Substitutions in a nanobody directed at a bacterial FeoA protein

The target is a bacterial FeoA family protein, with the sequence: MKKLNELQAGNVGKVQSIGGDVHFQSRITSIGLTPGSIVEIVQNKRKRPLLIYSRDSLIAINRKDAELIEMKGN

The starting design is a nanobody of 125 residues: QVQLQESGGGLVQPGGSLRLSCAASGFTFSDSEMSWVRQAPGEGREWVSYINPDGDRTYYADSVKGRFTIARDNVKNTLYLLMDSLKSDDTAVYYCARLGPSGSSNIVDELFDVWGQGTQVTVSS

In silico complex, binder last:
């Protein structure tokens, strides 16, 4: 099971689960990510947040936050 | 010095087309991720489209998908936005923006570190 931050630019994946506490889960849900969401990694470089594309929106996610989002396996 | 300069805006009727250009200088354009971002009067900035350095991955906001095309010419250091089927809702100042090499914000617009001056697009009957 890979975390969201472990996917490379151009990879497409599906969110399996969102970890963290209730406040984190609420924040991630509010930006449009829930279990089952289809995500494409737009850009993943170390000194910046992840950029992902989901539901026709560009979304920035801090790298530490992305470590708490589990992606469905290949 | 690092610069982005947009051009090609203007007044157009609904259903019309425009091609915006953005001339880049002072940095290695072919290594940079680029976007178009627009701002309508009295509103915040709205991301429009994004293109990777090679030009082979492009992404569009729902509001423009199927109507706008982002493209780049890495020989001429120029970014383009081809706008078709324009609607009154597309009226805005359009900015060319470079994704910065670093950043910490989870607000996408704050991740762009170089912006052009903008070019006005007005869609009016």
């Amino acid at each position: 099971m890979k975390k969201l931050n472990e996917l490379q630019a151009g990879n497409v994946g599906k969110v399996q689960s969102i970890g963290g506490d209730v406040h984190f889960q609420s924040r991630i849900t509010s930006i449009g990510l829930t279990p089952g969401s289809i995500v494409e990694i737009v850009q993943n470089k170390r000194k910046r947040p992840l950029l992902i594309y989901s539901r026709d929106s560009l979304i920035a996610i801090n790298r530490k936050d992305a470590e708490l989002i589990e992606m469905k396996g290949n | 010095q690092v610069q982005l300069q947009e051009s090609g805006g203007g007044l157009v009727q609904p259903g019309g087309s425009l091609r915006l250009s953005c001339a880049a200088s002072g940095f290695t354009f072919s290594d940079s991720e680029m976007s178009w971002v627009r701002q309508a009067p009295g509103e915040g900035r709205e991301w429009v489209s994004y293109i990777n350095p090679d030009g082979d991955r492009t992404y569009y906001a729902d509001s423009v998908k199927g109507r706008f095309t982002i493209a780049r010419d890495n020989v001429k250091n120029t970014l383009y936005l081809l706008m078709d089927s324009l609607k009154s809702d597309d009226t805005a100042v359009y900015y060319c923006a470079r994704l910065g090499p670093s950043g910490s914000s989870n607000i996408v617009d704050e991740l762009f570190d170089v912006w052009g001056q903008g070019t006005q697009v007005t869609v009016s009957s």

All structures here are predictions, and each outcome is computed from the modelled interface rather than measured. Residues are numbered sequentially along each chain.

The nanobody sits mainly against the target's strands. Its framework residue Trp47 rests on target Tyr53, Ser57 and Leu58. In CDR2, Tyr50 covers target Val42 and Leu51, while the binder's Arg57 and Tyr59 form hydrogen bonds to the target's Val42 backbone and Glu40, respectively. Glu33 of CDR1 makes salt bridges with target Lys45 and Arg48, and CDR3 lies across the target segments from Lys47 to Leu51 and from Leu58 to Ala60.

Candidate 1. Ser102→Thr, in CDR3, is predicted to be harmful. The serine lies against target Lys47, whereas the branched threonine only grazes target Pro49 and Ala60. Farther away, binder Tyr59 and Tyr60 lose contacts with target Tyr53, suggesting that one added methyl group alters how the nanobody sits. The starting design is kept.

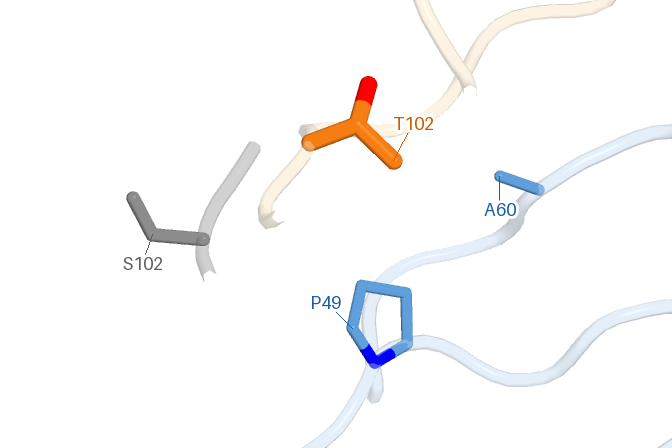
Ser102→Thr near target Pro49 and Ala60, with the old binder laid onto the new pose, the old side chain gray, the new one orange and target residues blue. Here and below, any dashes link polar atoms that lie close in one sampled model; a bond that most other predictions lack is treated as absent in the text.

Candidate 2. Tyr50→Ile, in CDR2, comes out ahead in the prediction. The tyrosine's contacts with target Val42 and Leu51 give way to one with target Leu58, and a compact aliphatic group may fit this hydrophobic surface more easily than a ring. Binder Glu33 and Gly100 release target Arg48, while the backbone of binder Asp31 gains a hydrogen bond to target Lys45. Ile50 is carried forward.

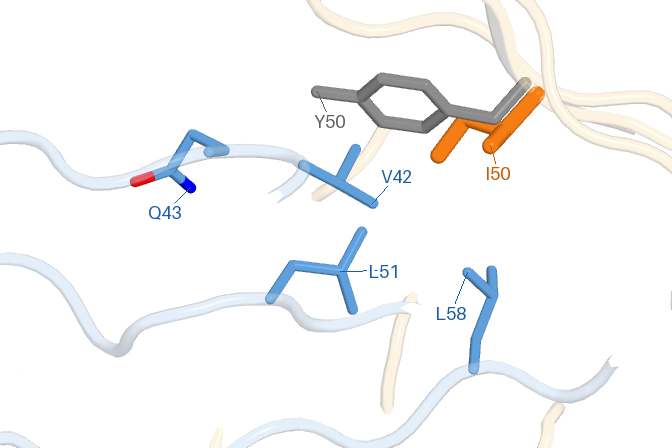
Tyr50→Ile with target Val42, Gln43, Leu51 and Leu58.

Candidate 3. Ser105→Tyr, in CDR3, is predicted to destabilize the complex greatly. The serine pairs backbone to backbone with target Ala60. Tyrosine instead hydrogen-bonds to target Arg27 and Asp65 and lies against Ile31, Ala60 and Ile61. Neighbouring binder Ser104 also loses its bond to the backbone of target Asn62, so the new side-chain contacts probably cost the loop its close fit along the target's main chain.

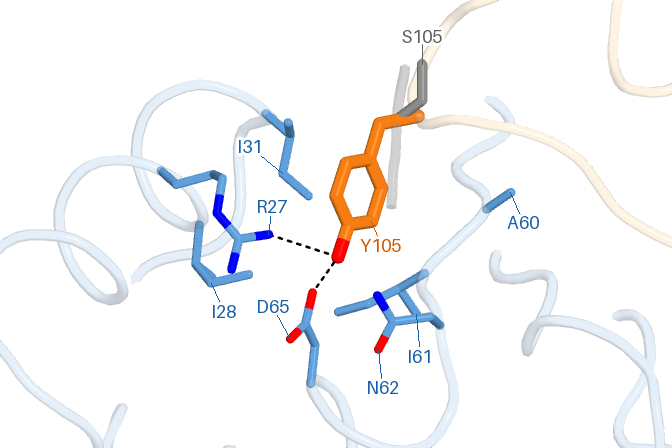
Ser105→Tyr among target Arg27, Ile31, Ala60, Ile61 and Asp65.

Candidate 4. Pro101→Ala, also in CDR3, is predicted to be advantageous. Neither residue makes much contact: proline brushes target Arg48 and Pro49, and alanine brushes target Pro49 and Ala60. Binder Ser104, however, gains a further hydrogen bond to target Asn62. Removing the proline ring, which restricts the backbone, may let the loop settle more favorably. The best design so far now carries Ile50 and Ala101.

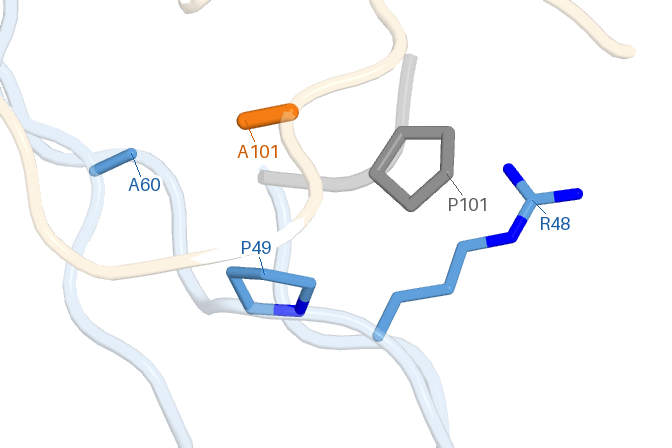
Pro101→Ala beside target Arg48, Pro49 and Ala60.

Candidate 5. With Asn106→Val in CDR3, the nanobody is expected to be a weaker binder. Asparagine touches Ile31, in a target helix, and hydrogen-bonds to its backbone. The valine side chain cannot form that bond and sits on target Pro49, Ala60 and Ile61 instead. The salt bridge from binder Glu33 to target Lys45 disappears too, as does one bond from binder Ser104 to target Asn62.

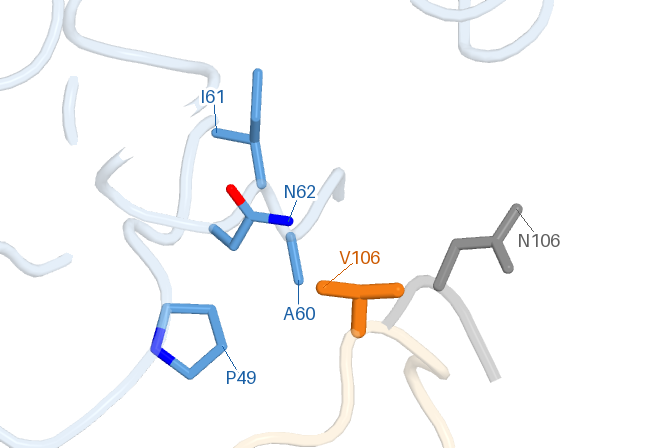
Asn106→Val near target Pro49, Ala60, Ile61 and Asn62, with the old binder laid onto the new pose.

Candidate 6. Ser104→Tyr, in CDR3, is predicted to be severely damaging. Serine hydrogen-bonds to target Asp65 and to both the backbone and side chain of target Asn62. Tyrosine exchanges these bonds for packing against target Arg27, Ile31, Ile61 and Asn62, and CDR1 loses both its polar links to target Lys45. The tyrosine hydroxyl probably sits too far from the backbone to stand in for that of serine.

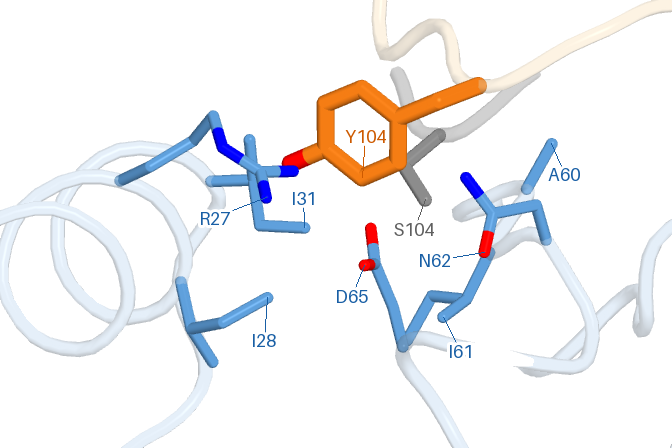
Ser104→Tyr with target Arg27, Ile31, Ile61, Asn62 and Asp65.

Candidate 7. Ile50→Trp falls far behind in the prediction. The indole keeps the contact with target Leu58 and adds Val42 and Leu51 on the same surface. Meanwhile binder Glu33 regains target Arg48, and binder Asp31 loses its bond to target Lys45. The larger residue touches more of the target, but its bulk may disturb the fit of the surrounding loops.

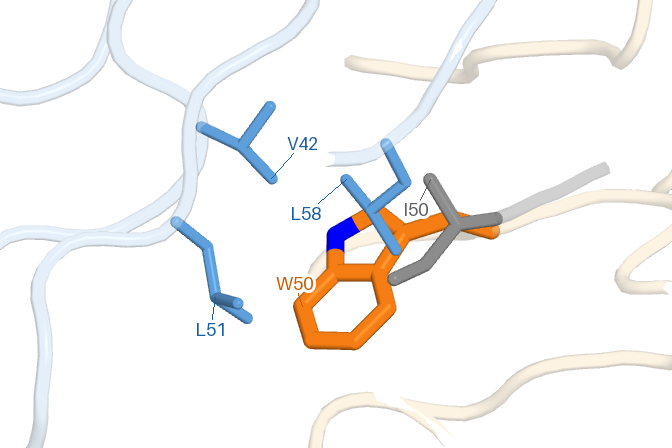
Ile50→Trp against target Val42, Leu51 and Leu58.

Candidate 8. The charge reversal Arg57→Glu, in CDR2, is predicted to be very harmful. Arginine lies along target Ala9 and Gly10 and hydrogen-bonds to the backbone of target Val42. Glutamate makes none of these contacts and brings a negative charge close to target Glu40, probably adding repulsion to the loss.

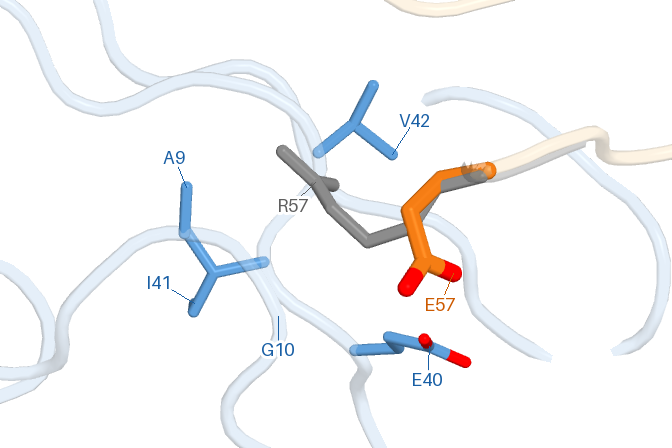
Arg57→Glu near target Ala9, Gly10, Glu40 and Val42.

Candidate 9. Ile50→Tyr, which restores the starting residue with Ala101 now present, is expected to give a much weaker binder. Like tryptophan, tyrosine extends from target Leu58 onto Val42 and Leu51. Binder Glu33 switches from target Lys45 to Arg48, and binder Asp31 loses its bond to the same lysine. The agreement between the two rings suggests that this site prefers a smaller aliphatic residue.

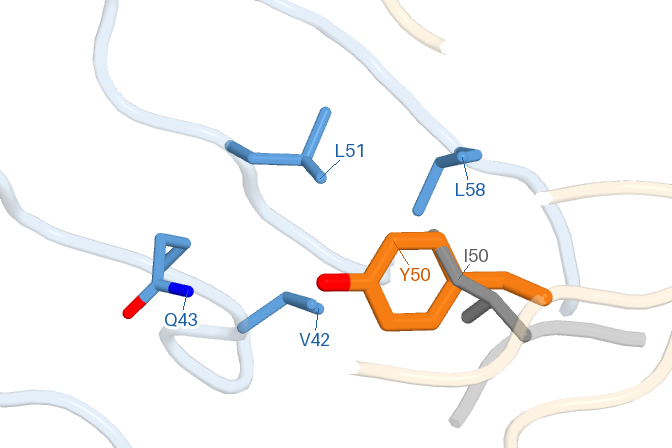
Ile50→Tyr with target Val42, Gln43, Leu51 and Leu58.

Candidate 10. Leu111→Ile, in CDR3, is predicted to destabilize the complex markedly. Leucine spans target Leu58 and Ala60, whereas its isomer reaches only Leu58. Other contacts also go, including the salt bridge from binder Lys65 to target Asp56. Since the two side chains have the same volume, the position of the branch appears to matter.

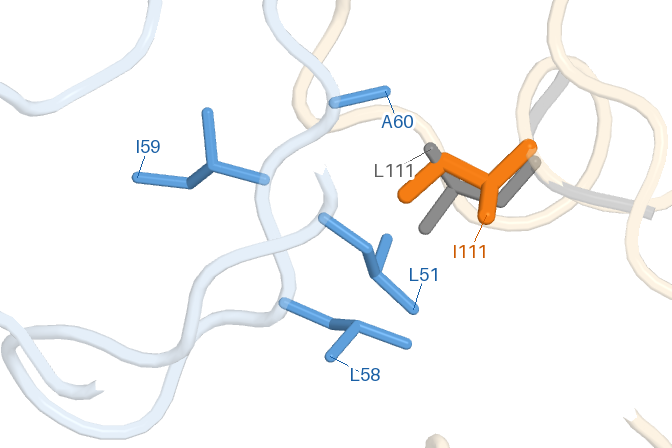
Leu111→Ile beside target Leu51, Leu58, Ile59 and Ala60.

Candidate 11. Leu111→Val comes out far behind in the prediction. The shorter side chain only skims target Leu51, Leu58 and Ala60. Binder Phe112 picks up a contact with target Leu58, but binder Arg57 loses its bond to the backbone of target Val42. Both β-branched replacements seem to lack the reach that leucine has across this strand.

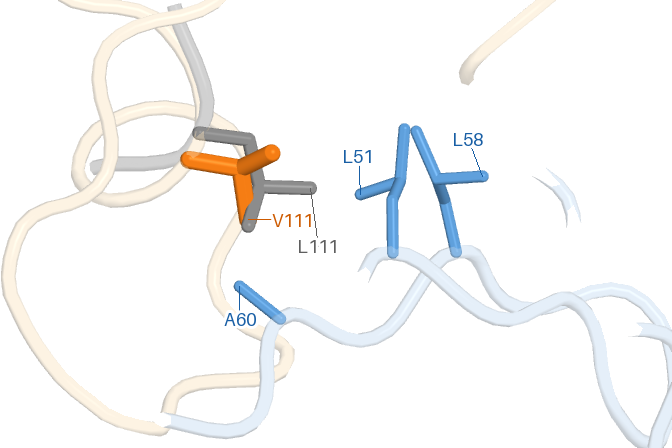
Leu111→Val near target Leu51, Leu58 and Ala60.

Candidate 12. Leu99→Ala, in CDR3, is predicted to be tolerated, with no clear change. Packing against target Gln43 and Leu51 gives way to a hydrogen bond from the alanine backbone to target Arg48. Binder Ile50, Ala101 and Asn106 each gain a contact, while binder Arg57 loses its bond to target Val42. Gains and losses apparently balance, and the best design so far keeps Leu99.

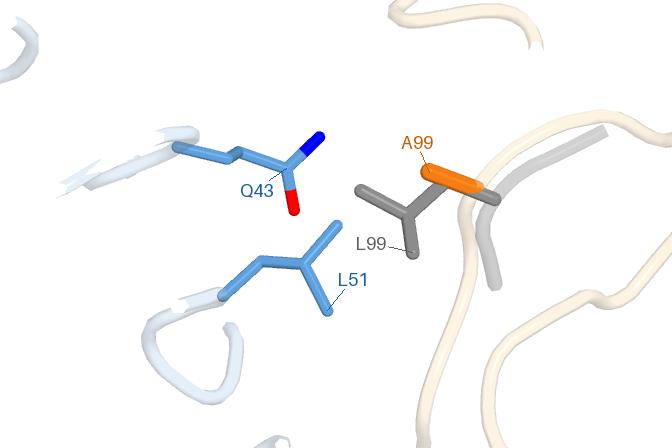
Leu99→Ala with target Gln43 and Leu51.

Candidate 13. Ser104→Phe is predicted to be damaging. The ring meets target Arg27, Ile28, Ile31 and Ile61, and the residue's backbone bonds to target Asn62, but the serine's link to target Asp65 is gone. Binder Asn106 also loses its bond to target Ile31. Added hydrophobic contact again seems a poor exchange for the polar network.

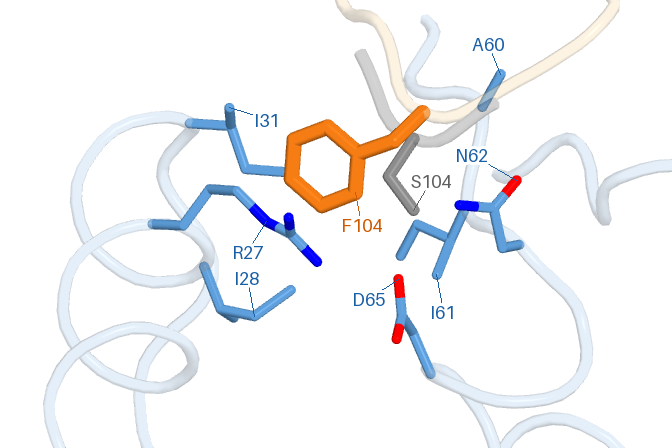
Ser104→Phe among target Arg27, Ile28, Ile31, Ile61 and Asn62.

Candidate 14. A far weaker binder is expected from Ser104→Ile. Isoleucine leans on target Arg27 and Ile31 and retains none of the hydrogen bonds to target Asn62 and Asp65. Contacts elsewhere are unchanged, which points to a local cause, most likely a nonpolar group displacing a hydroxyl from its polar partners.

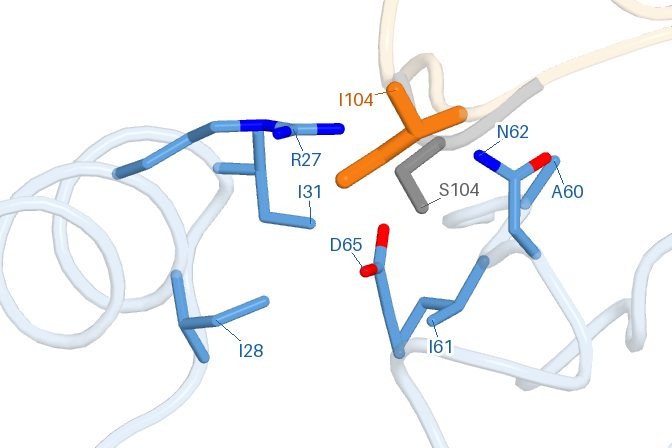
Ser104→Ile with target Arg27, Ile31, Asn62 and Asp65.

Candidate 15. Ser104→Ala, which removes only the hydroxyl, comes out behind in the prediction. The alanine backbone bonds to target Asn62, but the bond to target Asp65 is lost, and binder Leu111 slips off target Ala60. Excess bulk therefore cannot explain every loss at this position. Alanine and phenylalanine each keep one hydrogen bond, which may be why they suffer less than tyrosine and isoleucine.

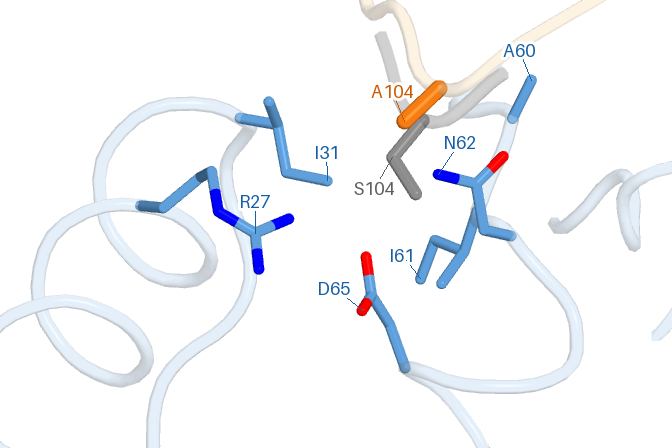
Ser104→Ala near target Ala60, Asn62 and Asp65.

Candidate 16. Arg57→Tyr is predicted to be harmful. The ring still touches target Gly10, but lacks the arginine's contact with target Ala9 and its bond to the backbone of target Val42. The penalty is smaller than with glutamate, plausibly because a neutral residue is not repelled by target Glu40.

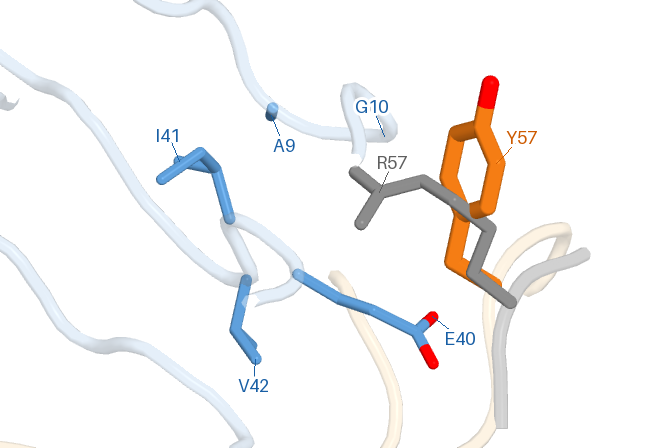
Arg57→Tyr beside target Ala9, Gly10, Glu40 and Val42.

Candidate 17. Asn106→Trp is predicted to be highly damaging. Tryptophan stays against target Ile31 without hydrogen-bonding to its backbone. Binder Ser104 loses one bond to target Asn62, as it does when valine occupies position 106, and binder Leu99 leaves target Gln43. The asparagine may both fasten the loop and help position the nearby serine.

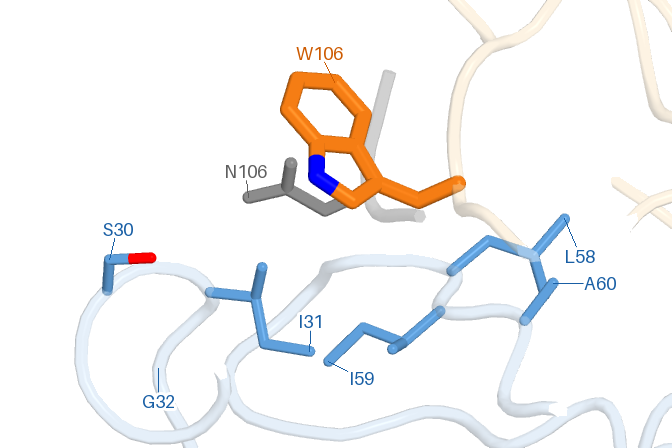
Asn106→Trp with target Ser30, Ile31 and Gly32.

Candidate 18. Pro53→Val, in CDR2, is predicted to be harmless but brings no clear gain. Both residues make only glancing contact with target Lys45, and nothing else changes, as might be expected at the rim of an interface. The proline is retained.

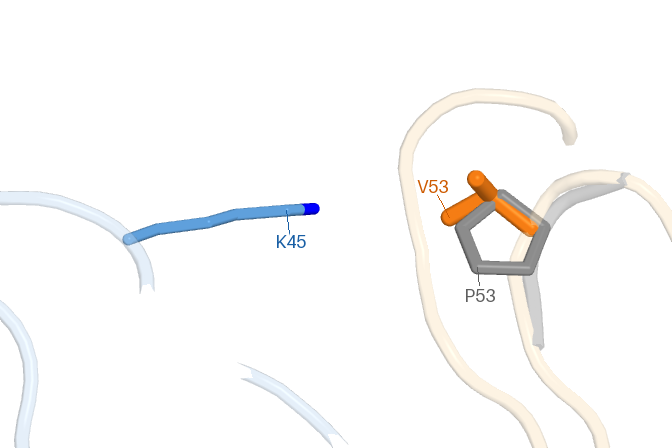
Pro53→Val near target Lys45.

The best design overall is candidate 4, which carries Tyr50→Ile/Pro101→Ala. It comes out far ahead of the starting design in the prediction, and its interface is modelled with confidence.

Its sequence is: QVQLQESGGGLVQPGGSLRLSCAASGFTFSDSEMSWVRQAPGEGREWVSIINPDGDRTYYADSVKGRFTIARDNVKNTLYLLMDSLKSDDTAVYYCARLGASGSSNIVDELFDVWGQGTQVTVSS

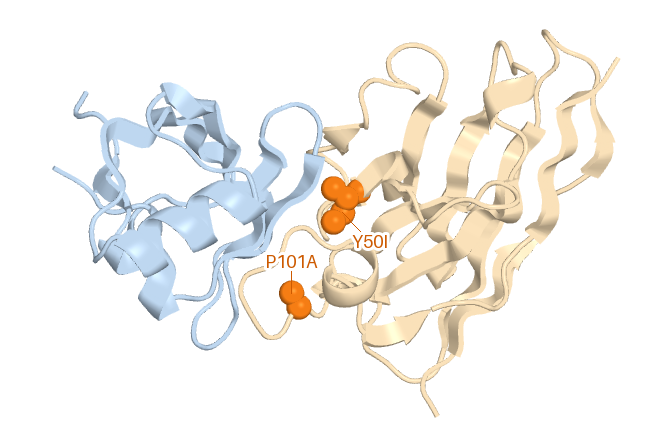
The final complex, with the target pale blue, the binder pale orange and the side chains changed by Tyr50→Ile/Pro101→Ala as orange spheres.

Against this target, the predictions favor a CDR3 held by small polar residues: Ser104 bonds to target Asn62 and Asp65, Ser105 pairs with the backbone of target Ala60, and Asn106 bonds to the backbone of target Ile31. Alanine is preferred to proline at binder position 101, perhaps because it lets this segment settle. The hydrophobic patch around target Leu58 is best matched by aliphatic side chains of particular shape, isoleucine at binder position 50 and leucine at 111. Binder position 57 favors arginine, a long, positive hydrogen-bond donor that reaches the backbone of target Val42.

Binder Asp31 and Glu33 engage target Lys45, and binder Trp47, Tyr59, Tyr60 and Lys65 gather around target Tyr53, though their own preferences are untested. Binder positions 99 and 53 each tolerate the one substitution tried. The predictions disfavor aromatic rings at binder position 50, β-branching at 102 or 111, a negative charge near target Glu40, and trading the hydrogen bonds of binder residues 104 to 106 for more hydrophobic contact.